Mutating a nanobody against a HutD-family protein

The target was a HutD-family protein from Pseudomonadota, possibly a single domain of it: MITLISPNEFKTIPWKNGLGHTTELAISDGGNLDDFAWRLSIASVVNDGDFSNFSGYQRNLVLIEGAGLTLDHRNGDVDKLIQLLDIARFDGANKTHGSLLNGGIKDFNIMTKQTAFSAEVNCYSERQNVTLALLADSLLFAYSLTDTMMVNTAEGKDCTVPVGHLVKLQAKNSPENSQLLNVSISGKNMIIMQLKVNACL

The starting nanobody, numbered sequentially rather than by an antibody scheme, was: QVQLAETGGGLVQPGGARTLSCAASESISSLYAMGWYRQAPGKPRELVAEITEDGRTNYGDSLKGRFTISRDNAANTVNLQMNNLAPEDTALYYCNAVKVRRIFALLYWGQGTQVTVSS

This is the structural model for those sequences.
Amino acid sequence: MITLISPNEFKTIPWKNGLGHTTELAISDGGNLDDFAWRLSIASVVNDGDFSNFSGYQRNLVLIEGAGLTLDHRNGDVDKLIQLLDIARFDGANKTHGSLLNGGIKDFNIMTKQTAFSAEVNCYSERQNVTLALLADSLLFAYSLTDTMMVNTAEGKDCTVPVGHLVKLQAKNSPENSQLLNVSISGKNMIIMQLKVNACL
Amino acid sequence: QVQLAETGGGLVQPGGARTLSCAASESISSLYAMGWYRQAPGKPRELVAEITEDGRTNYGDSLKGRFTISRDNAANTVNLQMNNLAPEDTALYYCNAVKVRRIFALLYWGQGTQVTVSS
Repeated sequence: MITLISPNEFKTIPWKNGLGHTTELAISDGGNLDDFAWRLSIASVVNDGDFSNFSGYQRNLVLIEGAGLTLDHRNGDVDKLIQLLDIARFDGANKTHGSLLNGGIKDFNIMTKQTAFSAEVNCYSERQNVTLALLADSLLFAYSLTDTMMVNTAEGKDCTVPVGHLVKLQAKNSPENSQLLNVSISGKNMIIMQLKVNACL
Repeated sequence: QVQLAETGGGLVQPGGARTLSCAASESISSLYAMGWYRQAPGKPRELVAEITEDGRTNYGDSLKGRFTISRDNAANTVNLQMNNLAPEDTALYYCNAVKVRRIFALLYWGQGTQVTVSS
């Protein structure tokens, strides 16, 4: 199943301190800001400062606008994001401090609850066609910073994804049919995100 | 980069049988899944069969019982046995493979092999 999520469906949430806002693109069913299995968001960062603590969550943070951001996790690890589509992958429990290189930035956040989902996030700056399979119990999201994307299934179903839209793909999952969803995604400056339910048996 | 090579296509009479083989450039035991799709002229591509590394199989609608997918680890191939072929089975048959690292599942296609069923 292919779902197109338009910017009209996004939720913009002001920060409690009044100094910025976060645009929520998608959140897991039944989730809220205090407890969610996964969440996709865009945040504007206009000042140096400490990031909110998200204990129990894994973060994938992608620079999508601005000159740069340094993340000091205060554990000996530092991520320097100096080009668009640079990505930091870190534990949300870290006491992370962000420092702006030159002016404000925007970042794309993929957060997953460590007990519920794992995420893999890959960025593609050059125009290309990426061929993927969607595993059972997985979600695939794609977002382009600059260009229309084309999503095609192996069975000929297609979807045009305008700039600023989020596409969501889910494999059909039934007891009788565990067919993989085979797709290609063509575009430029793309973030492709796969989220998989953790096997807790 | 996984490379795939299909063999076994060609002309077959109605009611006939044929085995397609797909060789992979790396061990098929390291691939999450391999499978077969087909595309008849003027029709969308459709699933024929797929098999995962743990041996689970999936077949396209109305193809079970006639078509069987299997692994041959010694030959490093995935094979498609096709029985009781009919003109509607005429198509270009593509092998594919899925390689998983952690979560990201990369998909690779072969060039395809033609099967033509005619009297």

Every structure and binding effect described here was predicted by computation, not measured.

The first variant, Phe104Pro in the nanobody's CDR3, scored far below the starting design, which served as the reference. Phe104 had lain against target Glu120, Asn122, Leu132, Ile192 and Gln194, and its backbone had hydrogen-bonded to Glu120. With proline, no reliable complex emerged. Proline lacks both a broad aromatic face and a backbone NH, and either loss could have mattered.

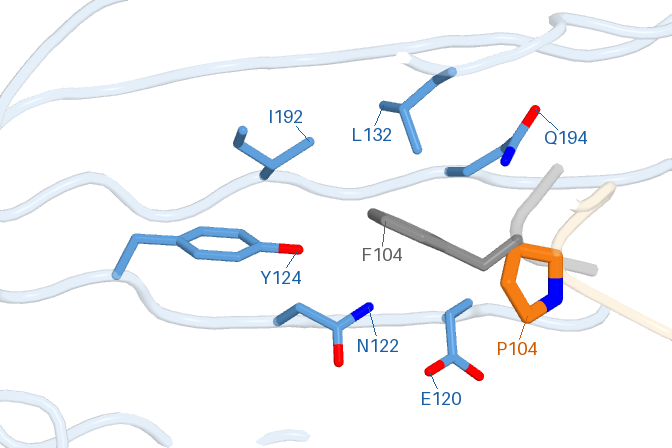
Phe104Pro near target Glu120, Asn122, Leu132, Ile192 and Gln194, with the old side chain gray, the new one orange and target residues blue. Here and below, any dashes link polar atoms that lie close in one sampled model; only those that persist from model to model count as bonds in the text.

Leu107Phe, further along CDR3, also underperformed badly in silico. The leucine had touched target Thr131, Leu132 and Asn182 while its backbone hydrogen-bonded to Thr131. The variant could not be placed with confidence, perhaps because a rigid ring was too bulky so close to the target's strand.

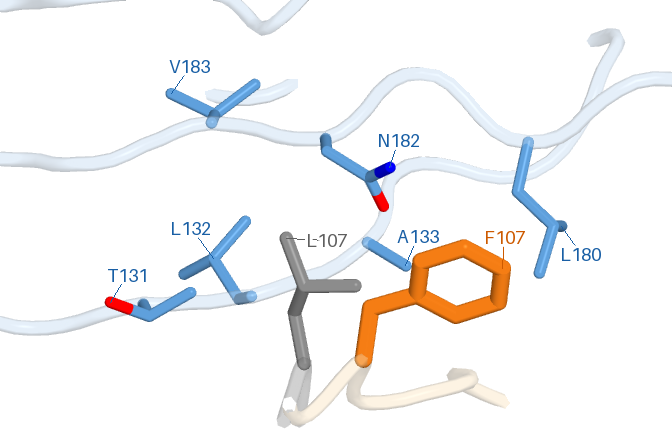
Leu107Phe beside target Thr131, Leu132, Ala133 and Asn182.

Leu107Pro was less likely to bind than the reference, by the model. Proline touched target Thr131, Leu132 and Ala133, and nanobody Trp109 gained contact with target Asn182, but the hydrogen bonds to Thr131 disappeared. Nanobody Ile103 and Phe104 also lost their backbone bonds to target Glu120, and Ile103 left target Gln194, suggesting that the disturbance spread along the loop.

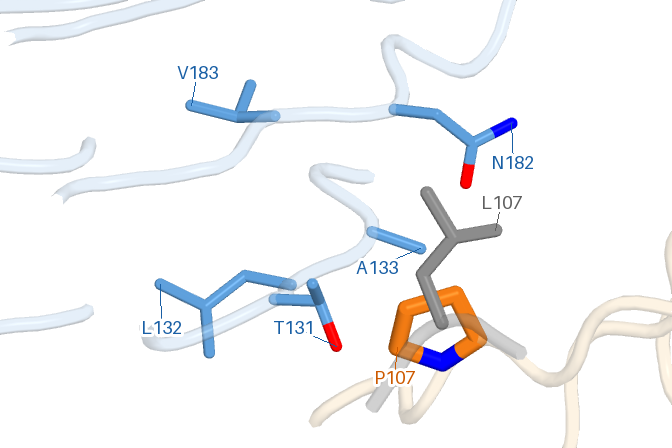
Leu107Pro with target Thr131, Leu132, Ala133 and Asn182.

In CDR1, Ala33Phe scored far below the reference. The alanine had only grazed target Leu180, and the variant gave no trustworthy binding arrangement. A light contact need not mean spare room, and the ring may have crowded the target or the nanobody's own loops.

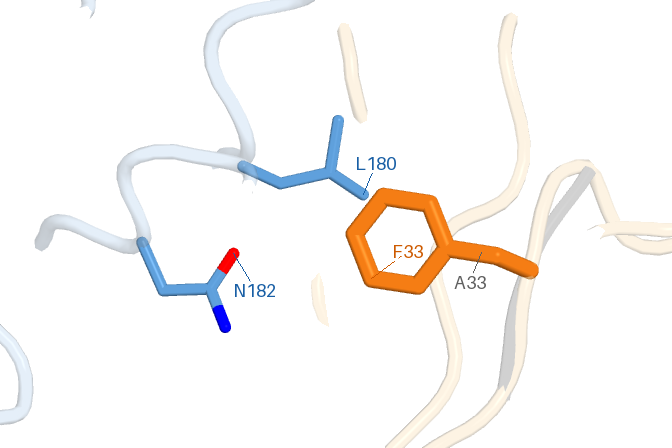
Ala33Phe laid onto the earlier design's pose, near target Leu180 and Asn182.

Asn58Asp, in CDR2, made binding much less likely, by the model. Asn58 had sat at the fringe of target Asn177, Ser178 and Gln179, and with aspartate the placement became uncertain. The side chains are similar in shape, which points to the new charge or the lost hydrogen-bond donor, though such faint contacts did not explain so large a drop.

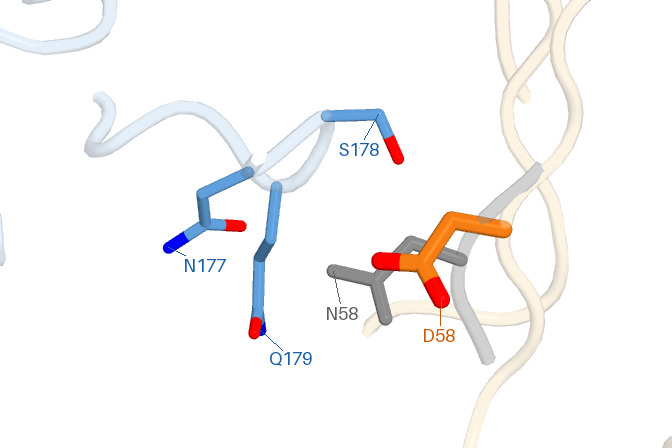
Asn58Asp next to target Asn177, Ser178 and Gln179.

Back in CDR3, Leu107Asn underperformed the reference by a wide margin in silico, and no dependable complex was found. Asparagine is roughly leucine's shape, but its polar amide may have lacked suitable partners where leucine had rested against target Thr131, Leu132 and Asn182.

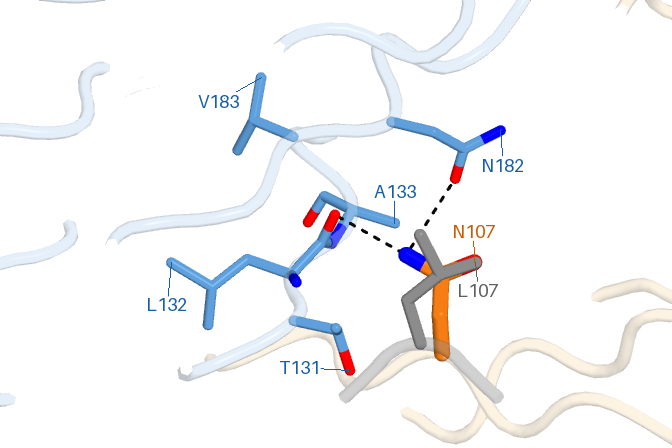
Leu107Asn among target Thr131, Leu132, Ala133 and Asn182.

Leu107Val scored about level with the reference and was not kept. Valine retained the main-chain pairing with target Thr131 and leucine's packing partners, adding target Ala133 but giving up a further hydrogen bond to Thr131. Leucine's full length therefore seemed dispensable.

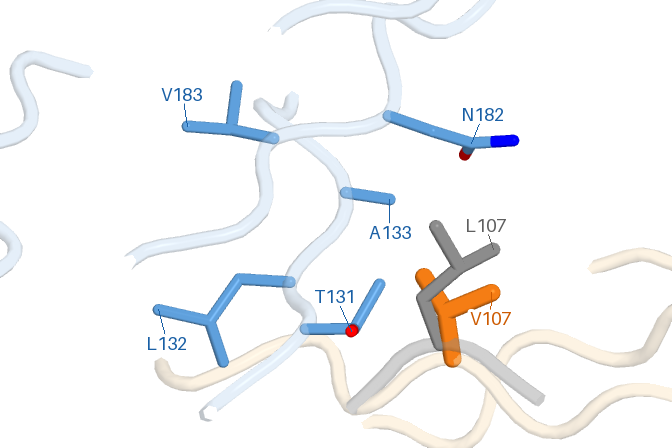
Leu107Val against target Thr131, Leu132, Ala133 and Asn182.

With Leu107Asp, the nanobody was far less likely to bind, by the model. Leucine's contacts around target Thr131 and Leu132 gave way to no credible arrangement. Partly burying a carboxylate is costly, although the similar result with asparagine suggested that charge was not the whole problem.

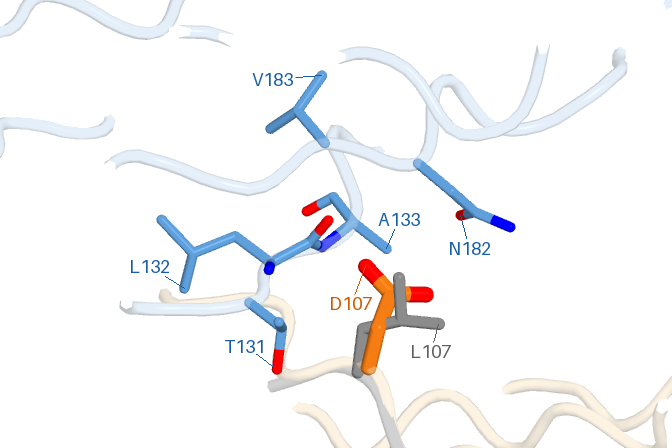
Leu107Asp overlaid on the earlier design's pose, by target Thr131, Leu132 and Asn182.

Leu107Thr scored below the reference. Threonine preserved the backbone bonds to target Thr131, added hydrogen bonds to Thr131 and the backbone of Leu132, and touched Leu132 and Ala133. It no longer packed against target Thr131 or Asn182, though nanobody Trp109 reached the latter. The added bonds may not have repaid the lost packing and the cost of taking a hydroxyl out of water.

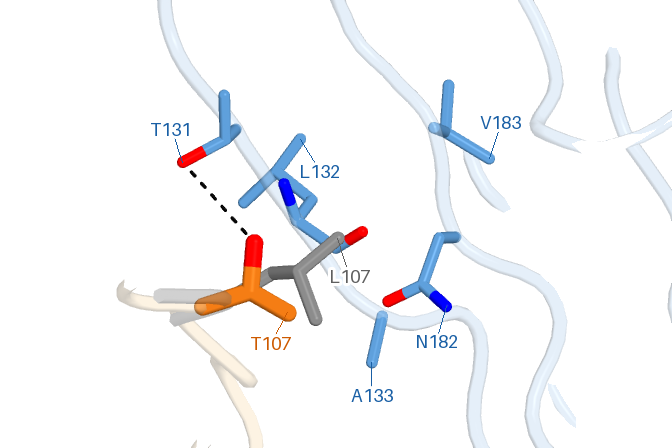
Leu107Thr alongside target Thr131, Leu132, Ala133 and Asn182.

The CDR1 mutation Tyr32Phe underperformed in silico. Both rings rested on target Leu135 and Leu180, so the contacts did not account for the decline. The tyrosine hydroxyl may have helped through solvation or by supporting the nanobody's own structure.

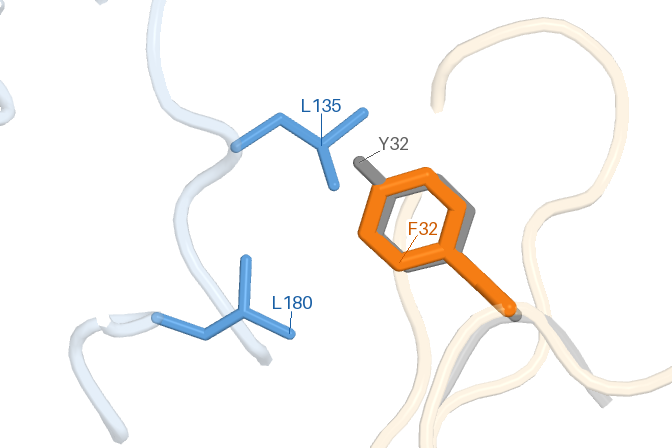
Tyr32Phe beside target Leu135 and Leu180.

Leu106Thr, in CDR3, scored far below the reference. Leu106 had merely brushed target Thr131 and Leu132, yet its replacement left the complex poorly defined. The leucine may have mattered mainly for the loop's shape, which a smaller, polar, beta-branched residue could alter.

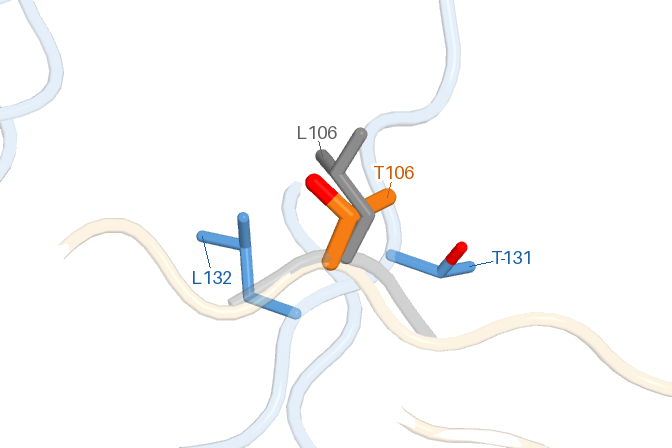
Leu106Thr near target Thr131 and Leu132.

Phe104Tyr left the nanobody much less likely to bind, by the model, with no convincing placement on the target. The mutation added only a hydroxyl at the tip of the ring. In a site partly lined by target Leu132 and Ile192, that group may have clashed or been buried without a partner.

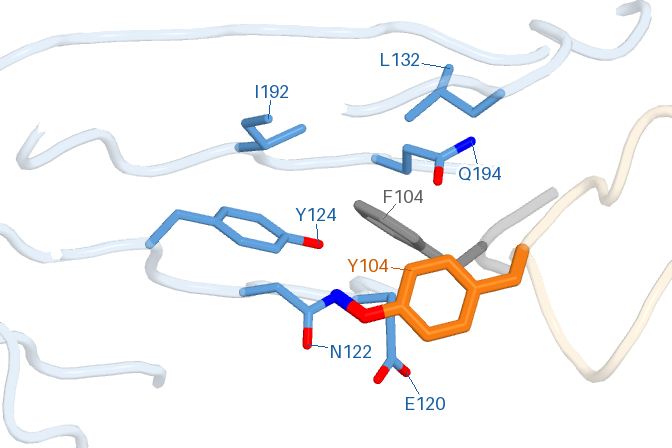
Phe104Tyr amid target Glu120, Asn122, Tyr124, Leu132, Ile192 and Gln194.

Leu107Ser outperformed the reference in silico and replaced it. Serine kept the backbone bonds to target Thr131 and the contacts with Thr131 and Leu132, and it hydrogen-bonded to Asn182, which leucine had only touched. Elsewhere in the nanobody, Asn96 gained a hydrogen bond to target Asn182, Trp109 settled against that same residue, and the Ala105 backbone bonded to target Gln194. Serine's small size probably let its neighbors close in. Threonine, with an extra methyl, had not bonded to Asn182, so the hydroxyl's placement seemed to matter more than polarity alone.

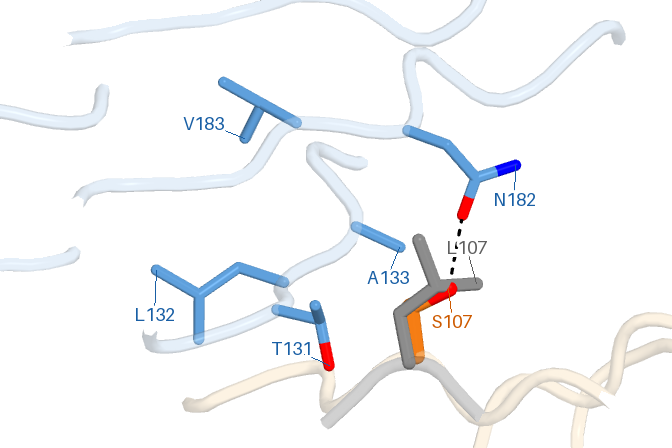
Leu107Ser with target Thr131, Leu132, Ala133 and Asn182.

Phe104Trp, made on the Ser107 reference, scored above it and became the reference in turn. Tryptophan met the same target residues as phenylalanine: Glu120, Asn122, Leu132, Ile192 and Gln194. The backbone bonds from nanobody positions 103 and 104 to Glu120 were lost, and Ile103 traded target Gln194 for Lys196. The broader ring plausibly covered the site well enough to outweigh those losses. Bulk alone was thus an unlikely explanation for tyrosine's result, although tyrosine had been tested with Leu107 still present.

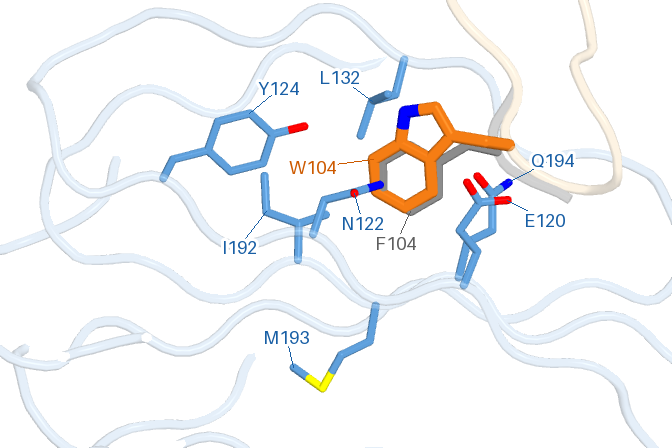
Phe104Trp among target Glu120, Asn122, Tyr124, Leu132, Ile192 and Gln194.

Ile103Pro, in CDR3, fell far below the reference carrying Trp104 and Ser107. Ile103 had lain across target Ser118, Ala119, Glu120 and Lys196, and the proline variant had no well-defined binding mode. Proline probably removed useful packing and constrained the backbone just ahead of Trp104.

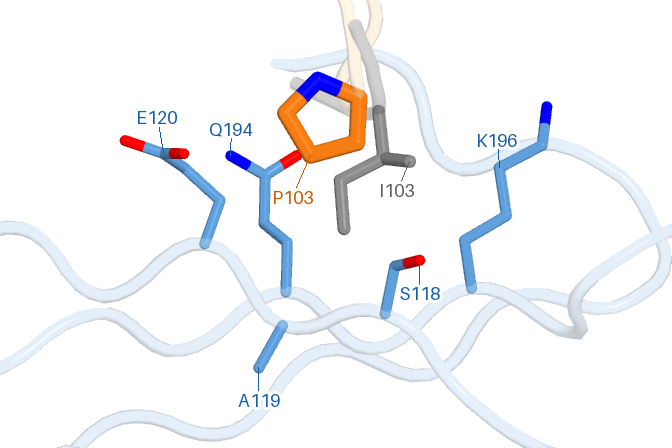
Ile103Pro next to target Ser118, Ala119, Glu120, Gln194 and Lys196.

The best design overall was Phe104Trp/Leu107Ser, which had a confidently predicted interface and far outperformed the starting nanobody in silico.

Its sequence was: QVQLAETGGGLVQPGGARTLSCAASESISSLYAMGWYRQAPGKPRELVAEITEDGRTNYGDSLKGRFTISRDNAANTVNLQMNNLAPEDTALYYCNAVKVRRIWALSYWGQGTQVTVSS

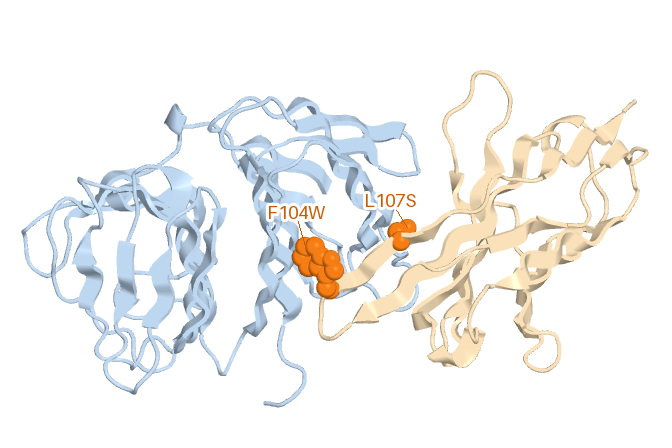
The whole final complex, with the target pale blue, the nanobody pale orange and the Phe104Trp/Leu107Ser side chains as orange spheres.

Against this target, the predictions favored an interface carried by CDR3, with the backbones of nanobody Ala105 and Ser107 paired to target Ala133 and Thr131. Position 104 did best with a large aromatic lacking a hydroxyl, ideally tryptophan, over target Leu132 and Ile192. Position 107 did best with serine, which joined nanobody Tyr37, Asn96 and Trp109 around target Asn182, while leucine and valine were tolerated. Nanobody Ile103 and Tyr32 supplied further packing, the latter on target Leu135 and Leu180. Nanobody Arg102 formed a salt bridge with target Glu120, though its importance went untested.

The predictions disfavored proline at nanobody positions 103, 104 and 107, tyrosine at 104, phenylalanine at 32, and phenylalanine, asparagine, aspartate or threonine at 107. They also favored retaining Ala33, Asn58 and Leu106, which hardly touched the target but where each substitution tried sharply lowered the predicted chance of binding.